# Mutating a minibinder against a Sphingomonadales DUF4259 domain-containing protein

Target, the DUF4259 domain-containing protein: MGAWGSKFDENDDAADWLDEFESSPNWLSVDAALDLGEDYVEAPEASIVLAACEVVAAGLGNASPQLSETVVAWAKANSTDAAQRKSAAKHAAERVRDDSELQELWSEAEEFSEWQRHVDETISRL

Starting binder: RRREILVSKEARAARKRAMEMVRSGRSEAEVKGYMRAAFAELGMSEEDFQSYFESMGPLQALFRRFRRQ

The predicted pose of the binder on its target:
């Protein structure tokens, strides 16, 4: 997992997903990210879940200051659609927090508690 | 500056390729050599690269998971 920090956008997978999302914002990409099956959630997928959850949170009026202004504006303009994804986003973020390769890798790092706080903070805004 | 290099699209592509190398069983030495060369081309000093590489906890955890001996 390629990263330079523990915040939601400080890894390669999330950053690349958010760049692509910003160029063509849409709820189908969010739905695809949040649609986790019963299978083991690998770190790239988990990182993208947390980024998609931040888009939903922005549409609920609870945007992180780290999310681009363009994405925040789009999400707020589509707030009814964001509200429809609230439950799915919360459940997917909890799955990443509790049962994912991303959690396992961070659990072996000194920064684990910082990562946990960031994920819990994201969940709190959904 | 070091942070500008680390967040660049070029650094992200290099790290993603490095992660593919780890998951395919390449040695830590091979992966580190690839990353060193890629980040040097982007202007990162050897000292900053070593500090970054050694401090990246999730990457170190990934090496432990995919280490082949």
């Amino acid at each position: 997992m390629g990263a330079w920090g523990s915040k939601f956008d400080e890894n390669d997978d999330a950053a690349d997903w958010l760049d692509e999302f910003e160029s063509s914002p849409n709820w189908l990409s969010v739905d695809a990210a949040l649609d986790l099956g019963e299978d083991y959630v690998e770190a790239p997928e988990a990182s993208i879940v947390l980024a998609a959850c931040e888009v939903v949170a922005a549409g609920l009026g609870n945007a992180s200051p780290q999310l681009s202004e363009t994405v925040v504006a789009w999400a707020k303009a589509n707030s009814t659609d964001a509200a429809q994804r609230k439950s799915a986003a919360k459940h997917a973020a909890e799955r990443v927090r509790d049962d994912s390769e991303l959690q396992e890798l961070w659990s072996e790092a000194e920064e684990f508690s910082e990562w946990q706080r960031h994920v819990d903070e994201t969940i709190s805004r959904l | 500056r070091r942070r500008e290099i680390l967040v660049s699209k070029e650094a992200r592509a290099a790290r993603k390729r490095a992660m593919e190398m780890v998951r395919s069983g390449r040695s830590e030495a091979e992966v580190k050599g690839y990353m060193r060369a890629a980040f040097a081309e982007l202007g990162m000093s050897e000292e900053d690269f070593q500090s970054y590489f050694e401090s990246m906890g999730p990457l170190q955890a990934l090496f432990r998971r995919f280490r082949r001996q």

The structures and binding effects described here, however believable, are computed rather than measured.

## K16Y+G57F+R65N

With K16Y+G57F+R65N, predicted binding is much weaker than for the starting design. Binder K16, in helix 2, originally forms salt bridges with target D13 and D16. In helix 5, R65 pairs with target E104 and rests on L105, while G57 grazes target A109. The mutant has no reliable pose. Removing positive charges from an acidic interface is a likely cost, but the mutations cannot be judged separately.

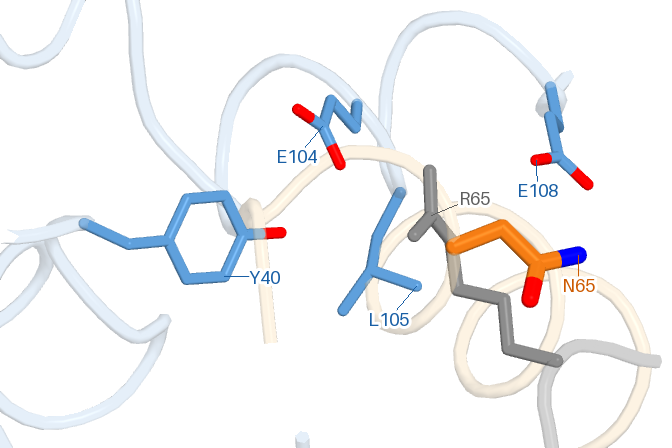
R65N laid onto the earlier pose near target Y40, E104, L105 and E108, with the old side chain gray, the new one orange and target residues blue. Each close-up shows one of several predicted models, with close polar atoms joined by dashes; the text goes by what most predictions agree on, which may be fewer bonds.

## M19W

Predicted affinity falls with M19W. The methionine in binder helix 2 lies against target M1 and G2; tryptophan keeps M1 but trades G2 for L105. The large indole may fit poorly beside the start of the target chain, despite reaching another hydrophobic residue.

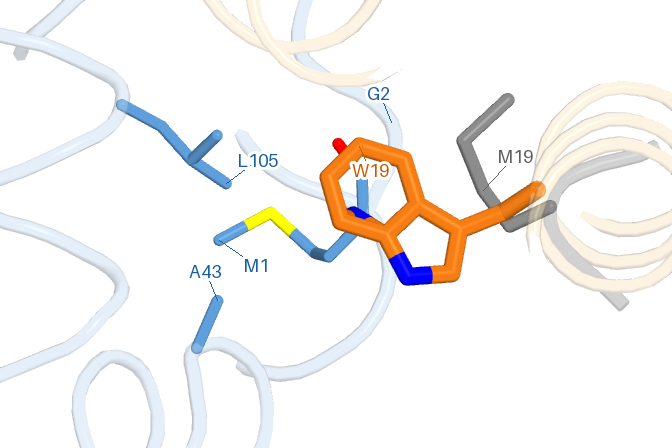
M19W with target M1, G2, A43 and L105.

## L59K

L59K is predicted to be very harmful. Binder L59, in helix 5, only brushes target M1, yet the lysine mutant cannot be placed with confidence. The leucine may sit in a sheltered spot that tolerates charge badly, or help hold the binder's own helices together.

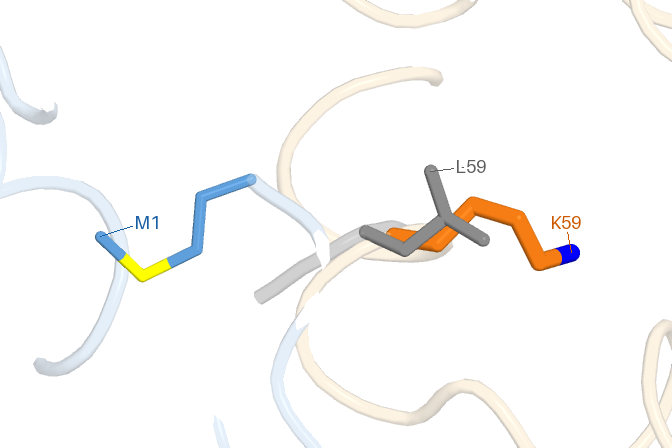
L59K beside target M1.

## L59D

Predicted binding is also far weaker with L59D. Where leucine hardly meets the target, aspartate contacts target M1 and G2 and hydrogen-bonds to the backbone of G2 and A3. Binder P58 gains target L105, but binder M19 leaves G2 and binder Y52 loses its hydrogen bond to the A3 backbone. The new bonds probably fail to repay those losses and the cost of stripping water from a carboxylate.

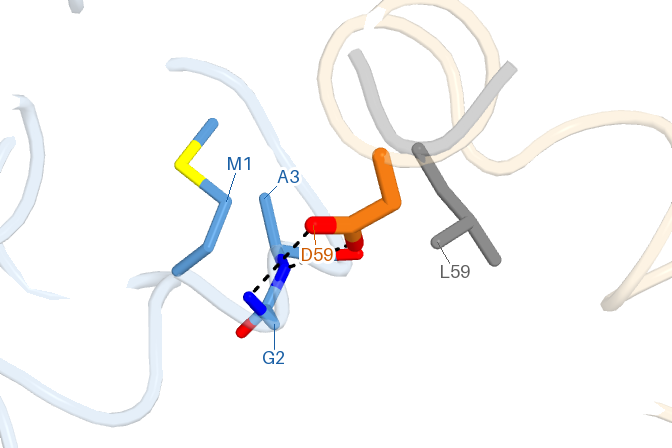
L59D with target M1, G2 and A3.

## R15N+S55Y+R64T

For R15N+S55Y+R64T, predicted affinity falls steeply. In the current lead, still the starting design, R15 of helix 2 lies across target G2 and W4 and forms a salt bridge with D12. Binder R64 in helix 5 pairs with target E108, and S55 in helix 4 skims target E111. No dependable pose emerges. Losing the arginines is a plausible cause, though the bulky tyrosine could contribute.

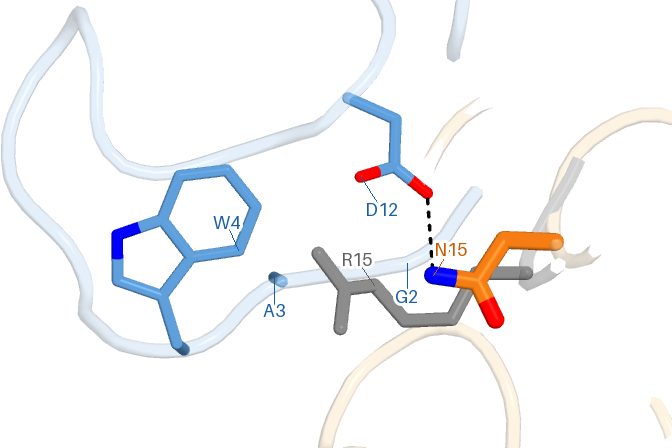
R15N with target G2, A3, W4 and D12.

## K9F

K9F weakens predicted binding. The helix 2 lysine has only marginal contact with target D19, and phenylalanine finds no lasting partner. Binder K16 also loses its salt bridge to target D13. A positive charge here may help by attracting the acidic surface from a distance.

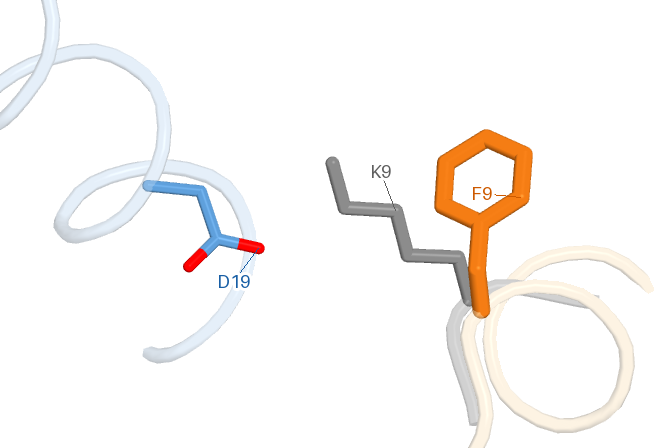
K9F near target D19.

## V7L+R15L+F66L

The combination V7L+R15L+F66L is predicted to be strongly harmful. Binder V7 in helix 1 and R15 both lean on target W4 in the current lead, while F66 in helix 5 scarcely reaches target E101. The mutant's placement is uncertain. Leucine cannot reproduce the salt bridge from R15 to target D12, which may explain the loss, although R15 is not changed alone.

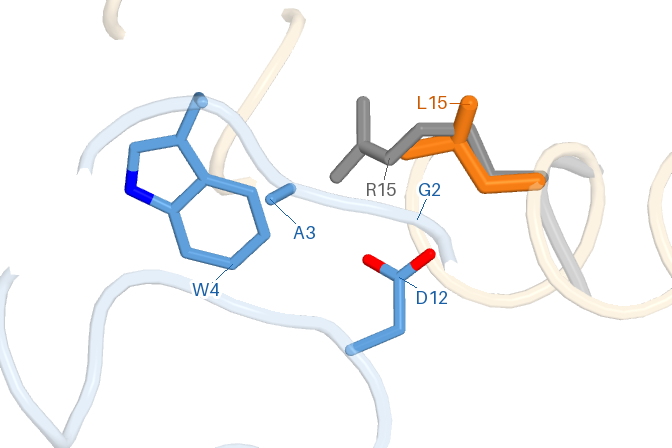
R15L laid onto the earlier pose, with target G2, A3, W4 and D12.

## R12E+L59Q+R65D

Predicted affinity drops sharply with R12E+L59Q+R65D. Binder R12, in helix 2, normally contacts target W4, D12 and A15 and forms salt bridges with D16 and D19; binder R65 pairs with target E104. The mutant lacks a trustworthy pose. Both charge reversals would set acid against acid, and glutamine adds polarity near target M1, so any of the mutations could contribute.

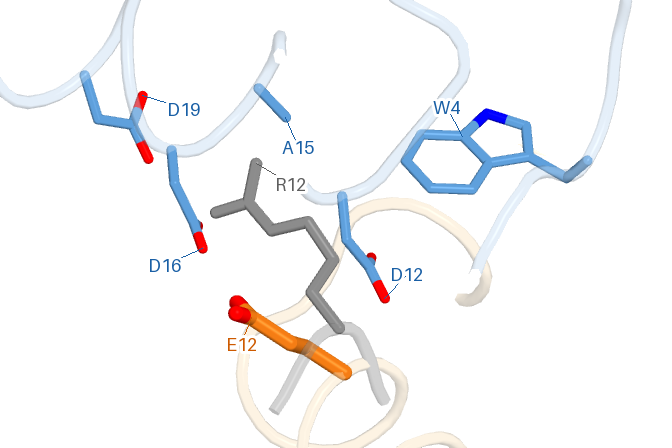
R12E with target W4, D12, A15, D16 and D19.

## M19Y+Y52W+R65N

M19Y+Y52W+R65N gives much weaker predicted binding. It replaces the methionine against target M1 and G2, the helix 4 tyrosine that hydrogen-bonds to the target A3 backbone, and the arginine paired with target E104. Added bulk, a missing hydroxyl and a lost charge are all possible causes, and there is no firm pose to help distinguish them.

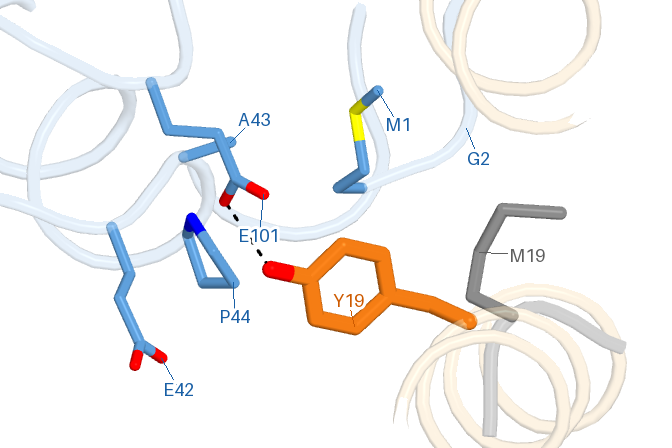
M19Y with target M1, G2, E42, A43, P44 and E101.

## V7S

V7S is predicted to be harmless but brings no gain, and is not kept. Serine touches target W4 as valine does; binder L6 also comes against W4, while binder M19 loses target G2. The neighboring leucine may make up for the smaller, polar side chain.

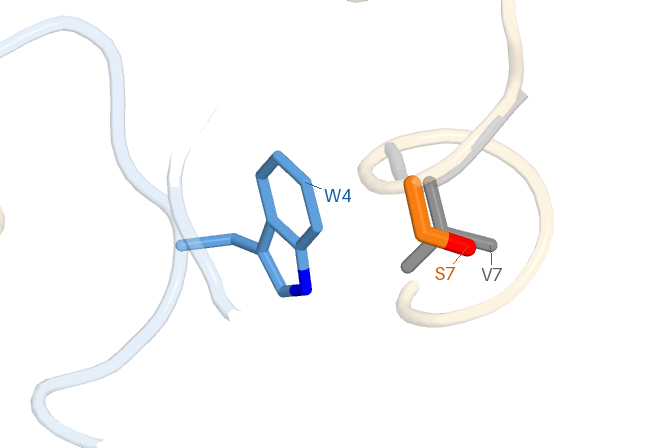
V7S beside target W4.

## V7I

Predicted affinity rises with V7I, and this mutant becomes the current lead. Isoleucine keeps valine's contact with target W4, and its extra carbon may cover the indole ring more fully. Binder M19 again loses target G2, suggesting that this contact is dispensable.

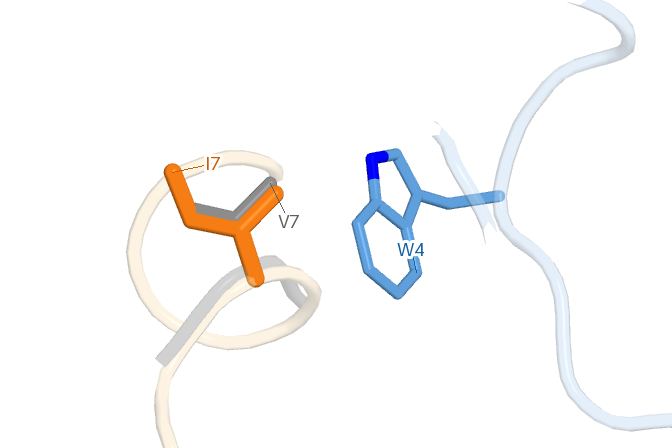
V7I beside target W4.

## K9N

Adding K9N to the current lead makes predicted binding far weaker. Lysine's glancing contact with target D19 does not explain so large an effect, and the mutant has no convincing pose. Both replacements at this position remove a positive charge; asparagine is also a poor helix former and may unsettle helix 2.

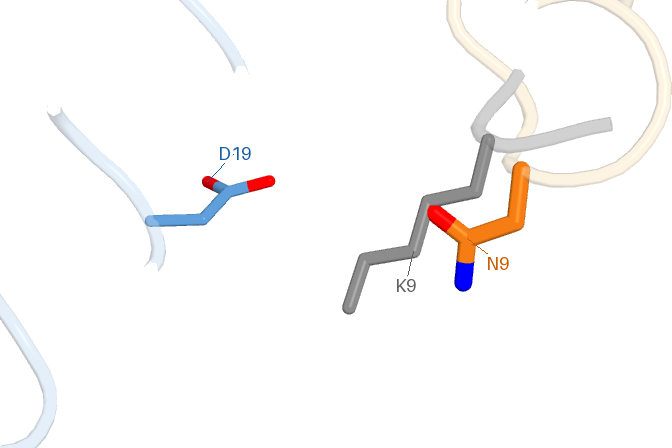
K9N near target D19.

## P58F on the V7I background

P58F is predicted to be harmful. Proline in binder helix 5 contacts target M1 and W106. Phenylalanine retains these and adds L102 and L105, while binder M19 and R65 regain target G2 and L105, respectively. The ring looks suited to this hydrophobic patch, so the contacts do not account for the decline.

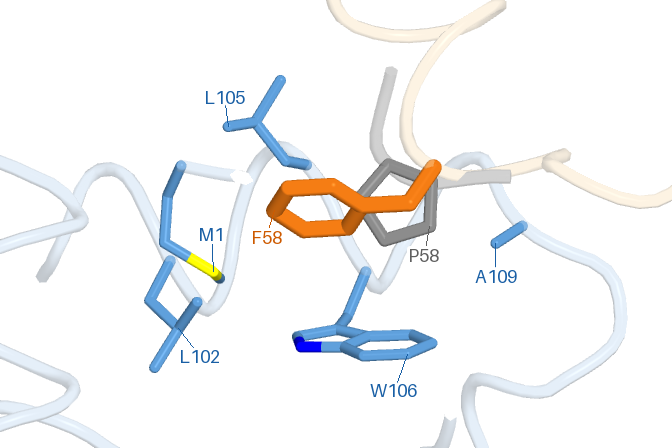
P58F with target M1, L102, L105, W106 and A109.

## L59E

With L59E, predicted affinity falls a long way. Leucine's light touch on target M1 gives way to a complex that cannot be modelled confidently. Lysine, aspartate and glutamate all fare badly here, which points to a need for a nonpolar side chain.

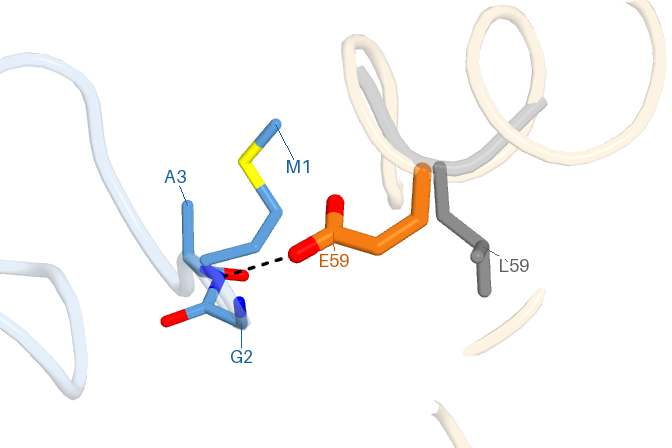
L59E with target M1, G2 and A3.

## R23E

Predicted binding is much weaker for R23E. The arginine in binder helix 2 forms a salt bridge with target E101, and the mutant has no reliable placement. Glutamate probably turns that attraction into repulsion.

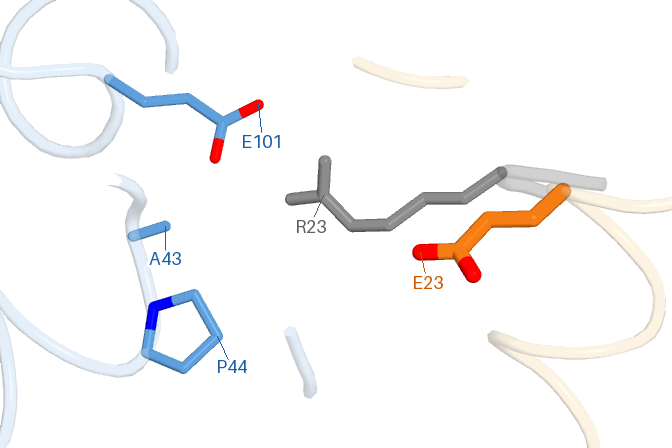
R23E with target A43, P44 and E101.

## M19V

M19V is predicted to be helpful and joins V7I in the current lead. Valine lies against target M1 just as methionine does, so the contacts offer no clear reason. Taken with M19W, the result suggests that a compact hydrophobic side chain fits this spot better than a bulky one.

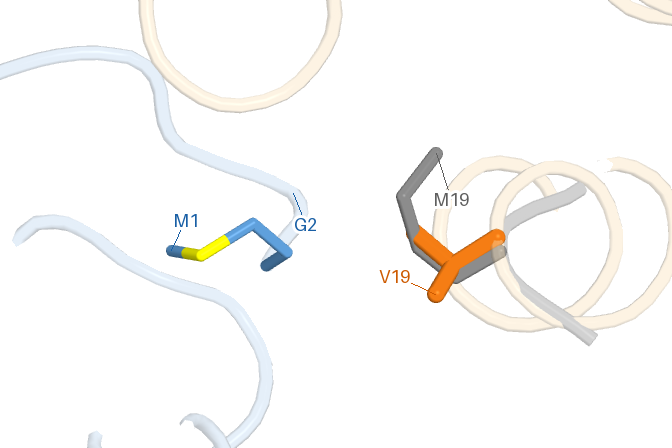
M19V with target M1 and G2.

## P58F on the V7I+M19V background

On this background, P58F lowers predicted affinity sharply. Phenylalanine again adds target L102 and L105 to proline's contacts with M1 and W106, and binder R65 gains target L105. The wider contact leaves the loss unexplained; replacing a rigid proline may change how helix 5 sits.

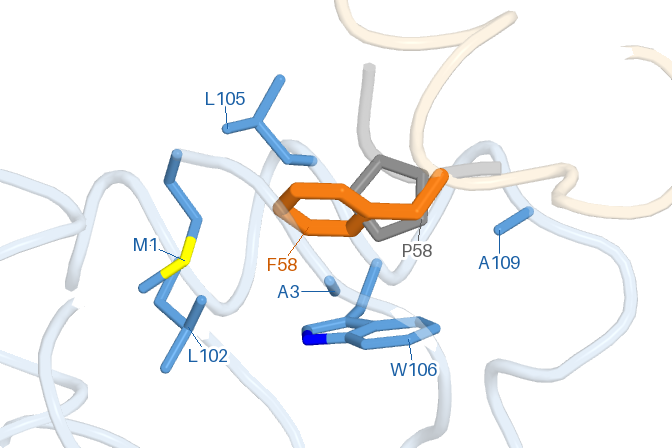
P58F with target M1, A3, L102, L105, W106 and A109.

## S55N+P58F+F66L

Predicted binding is stronger with S55N+P58F+F66L, and all three mutations are kept. Binder N55, like the serine, only skims target E111, and neither F66 nor L66 holds a steady target contact. F58 keeps proline's contact with target W106 and adds L102 and L105, but now meets A3 in place of M1. Binder M56, in the preceding loop, gains target A3, W4 and W106, while binder K16 loses its contacts with target D12 and D13, including the D13 salt bridge.

Because P58F alone is predicted to be very harmful on the same background, S55N, F66L or both must change the outcome. They may let the loop and ring settle differently, but their separate roles are unknown.

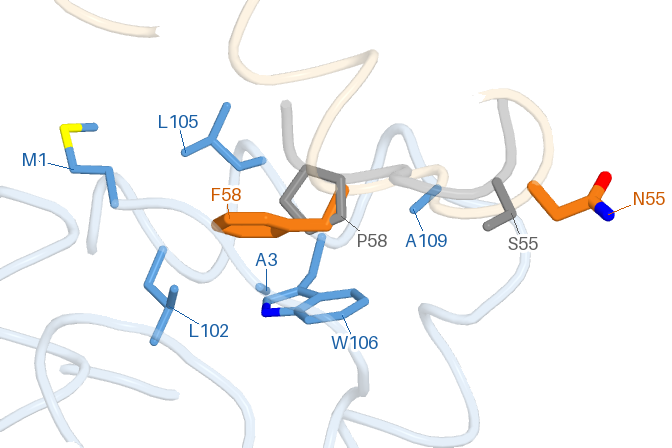
P58F and S55N with target M1, A3, L102, L105, W106 and A109.

## V7I+M19V+S55N+P58F+F66L

The best design overall carries these five mutations. Its predicted binding is far stronger than that of the starting binder, and its interface is modelled with confidence.

Final binder: RRREILISKEARAARKRAVEMVRSGRSEAEVKGYMRAAFAELGMSEEDFQSYFENMGFLQALFRRLRRQ

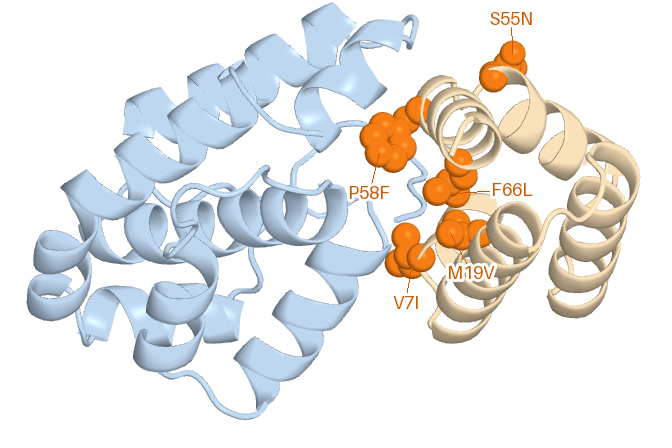
The whole final complex, with the target pale blue, the binder pale orange and side chains that differ from the start as orange spheres.

## What the target wants from a binder

The predictions favor a hydrophobic center flanked by positive charge. Binder L6, I7, R15, Y52 and M56 surround target W4, with isoleucine preferred over valine or serine at position 7, and Y52 hydrogen-bonds to the target A3 backbone. Binder M56, F58, A61 and L62 together cover the patch formed by target L102, L105 and W106. Phenylalanine at binder position 58 is favored only in the company of S55N+F66L; otherwise proline does better. Near target M1, the preference is for a compact valine at binder position 19 and leucine at 59.

Around this center, the modelled interface calls for long, basic side chains. Binder R3 pairs with target E10, R12 with D16 and D19, R15 with D12, and K16 with D16. From helix 5, binder R65 pairs with target E104, and R64 and R68 with E108. Support for these pairs comes from the structure and, for some, from combined mutants, so their individual worth is uncertain. Single mutants favor keeping binder K9 and R23, although neither is a main contact in the final complex.

The predictions disfavor removing or reversing these positive charges, placing a charge of either sign at binder position 59, and putting a large aromatic ring at 19. Extra contacts alone are a poor guide: L59D and P58F by itself each touch more of the target at the mutated position, yet both lower predicted affinity.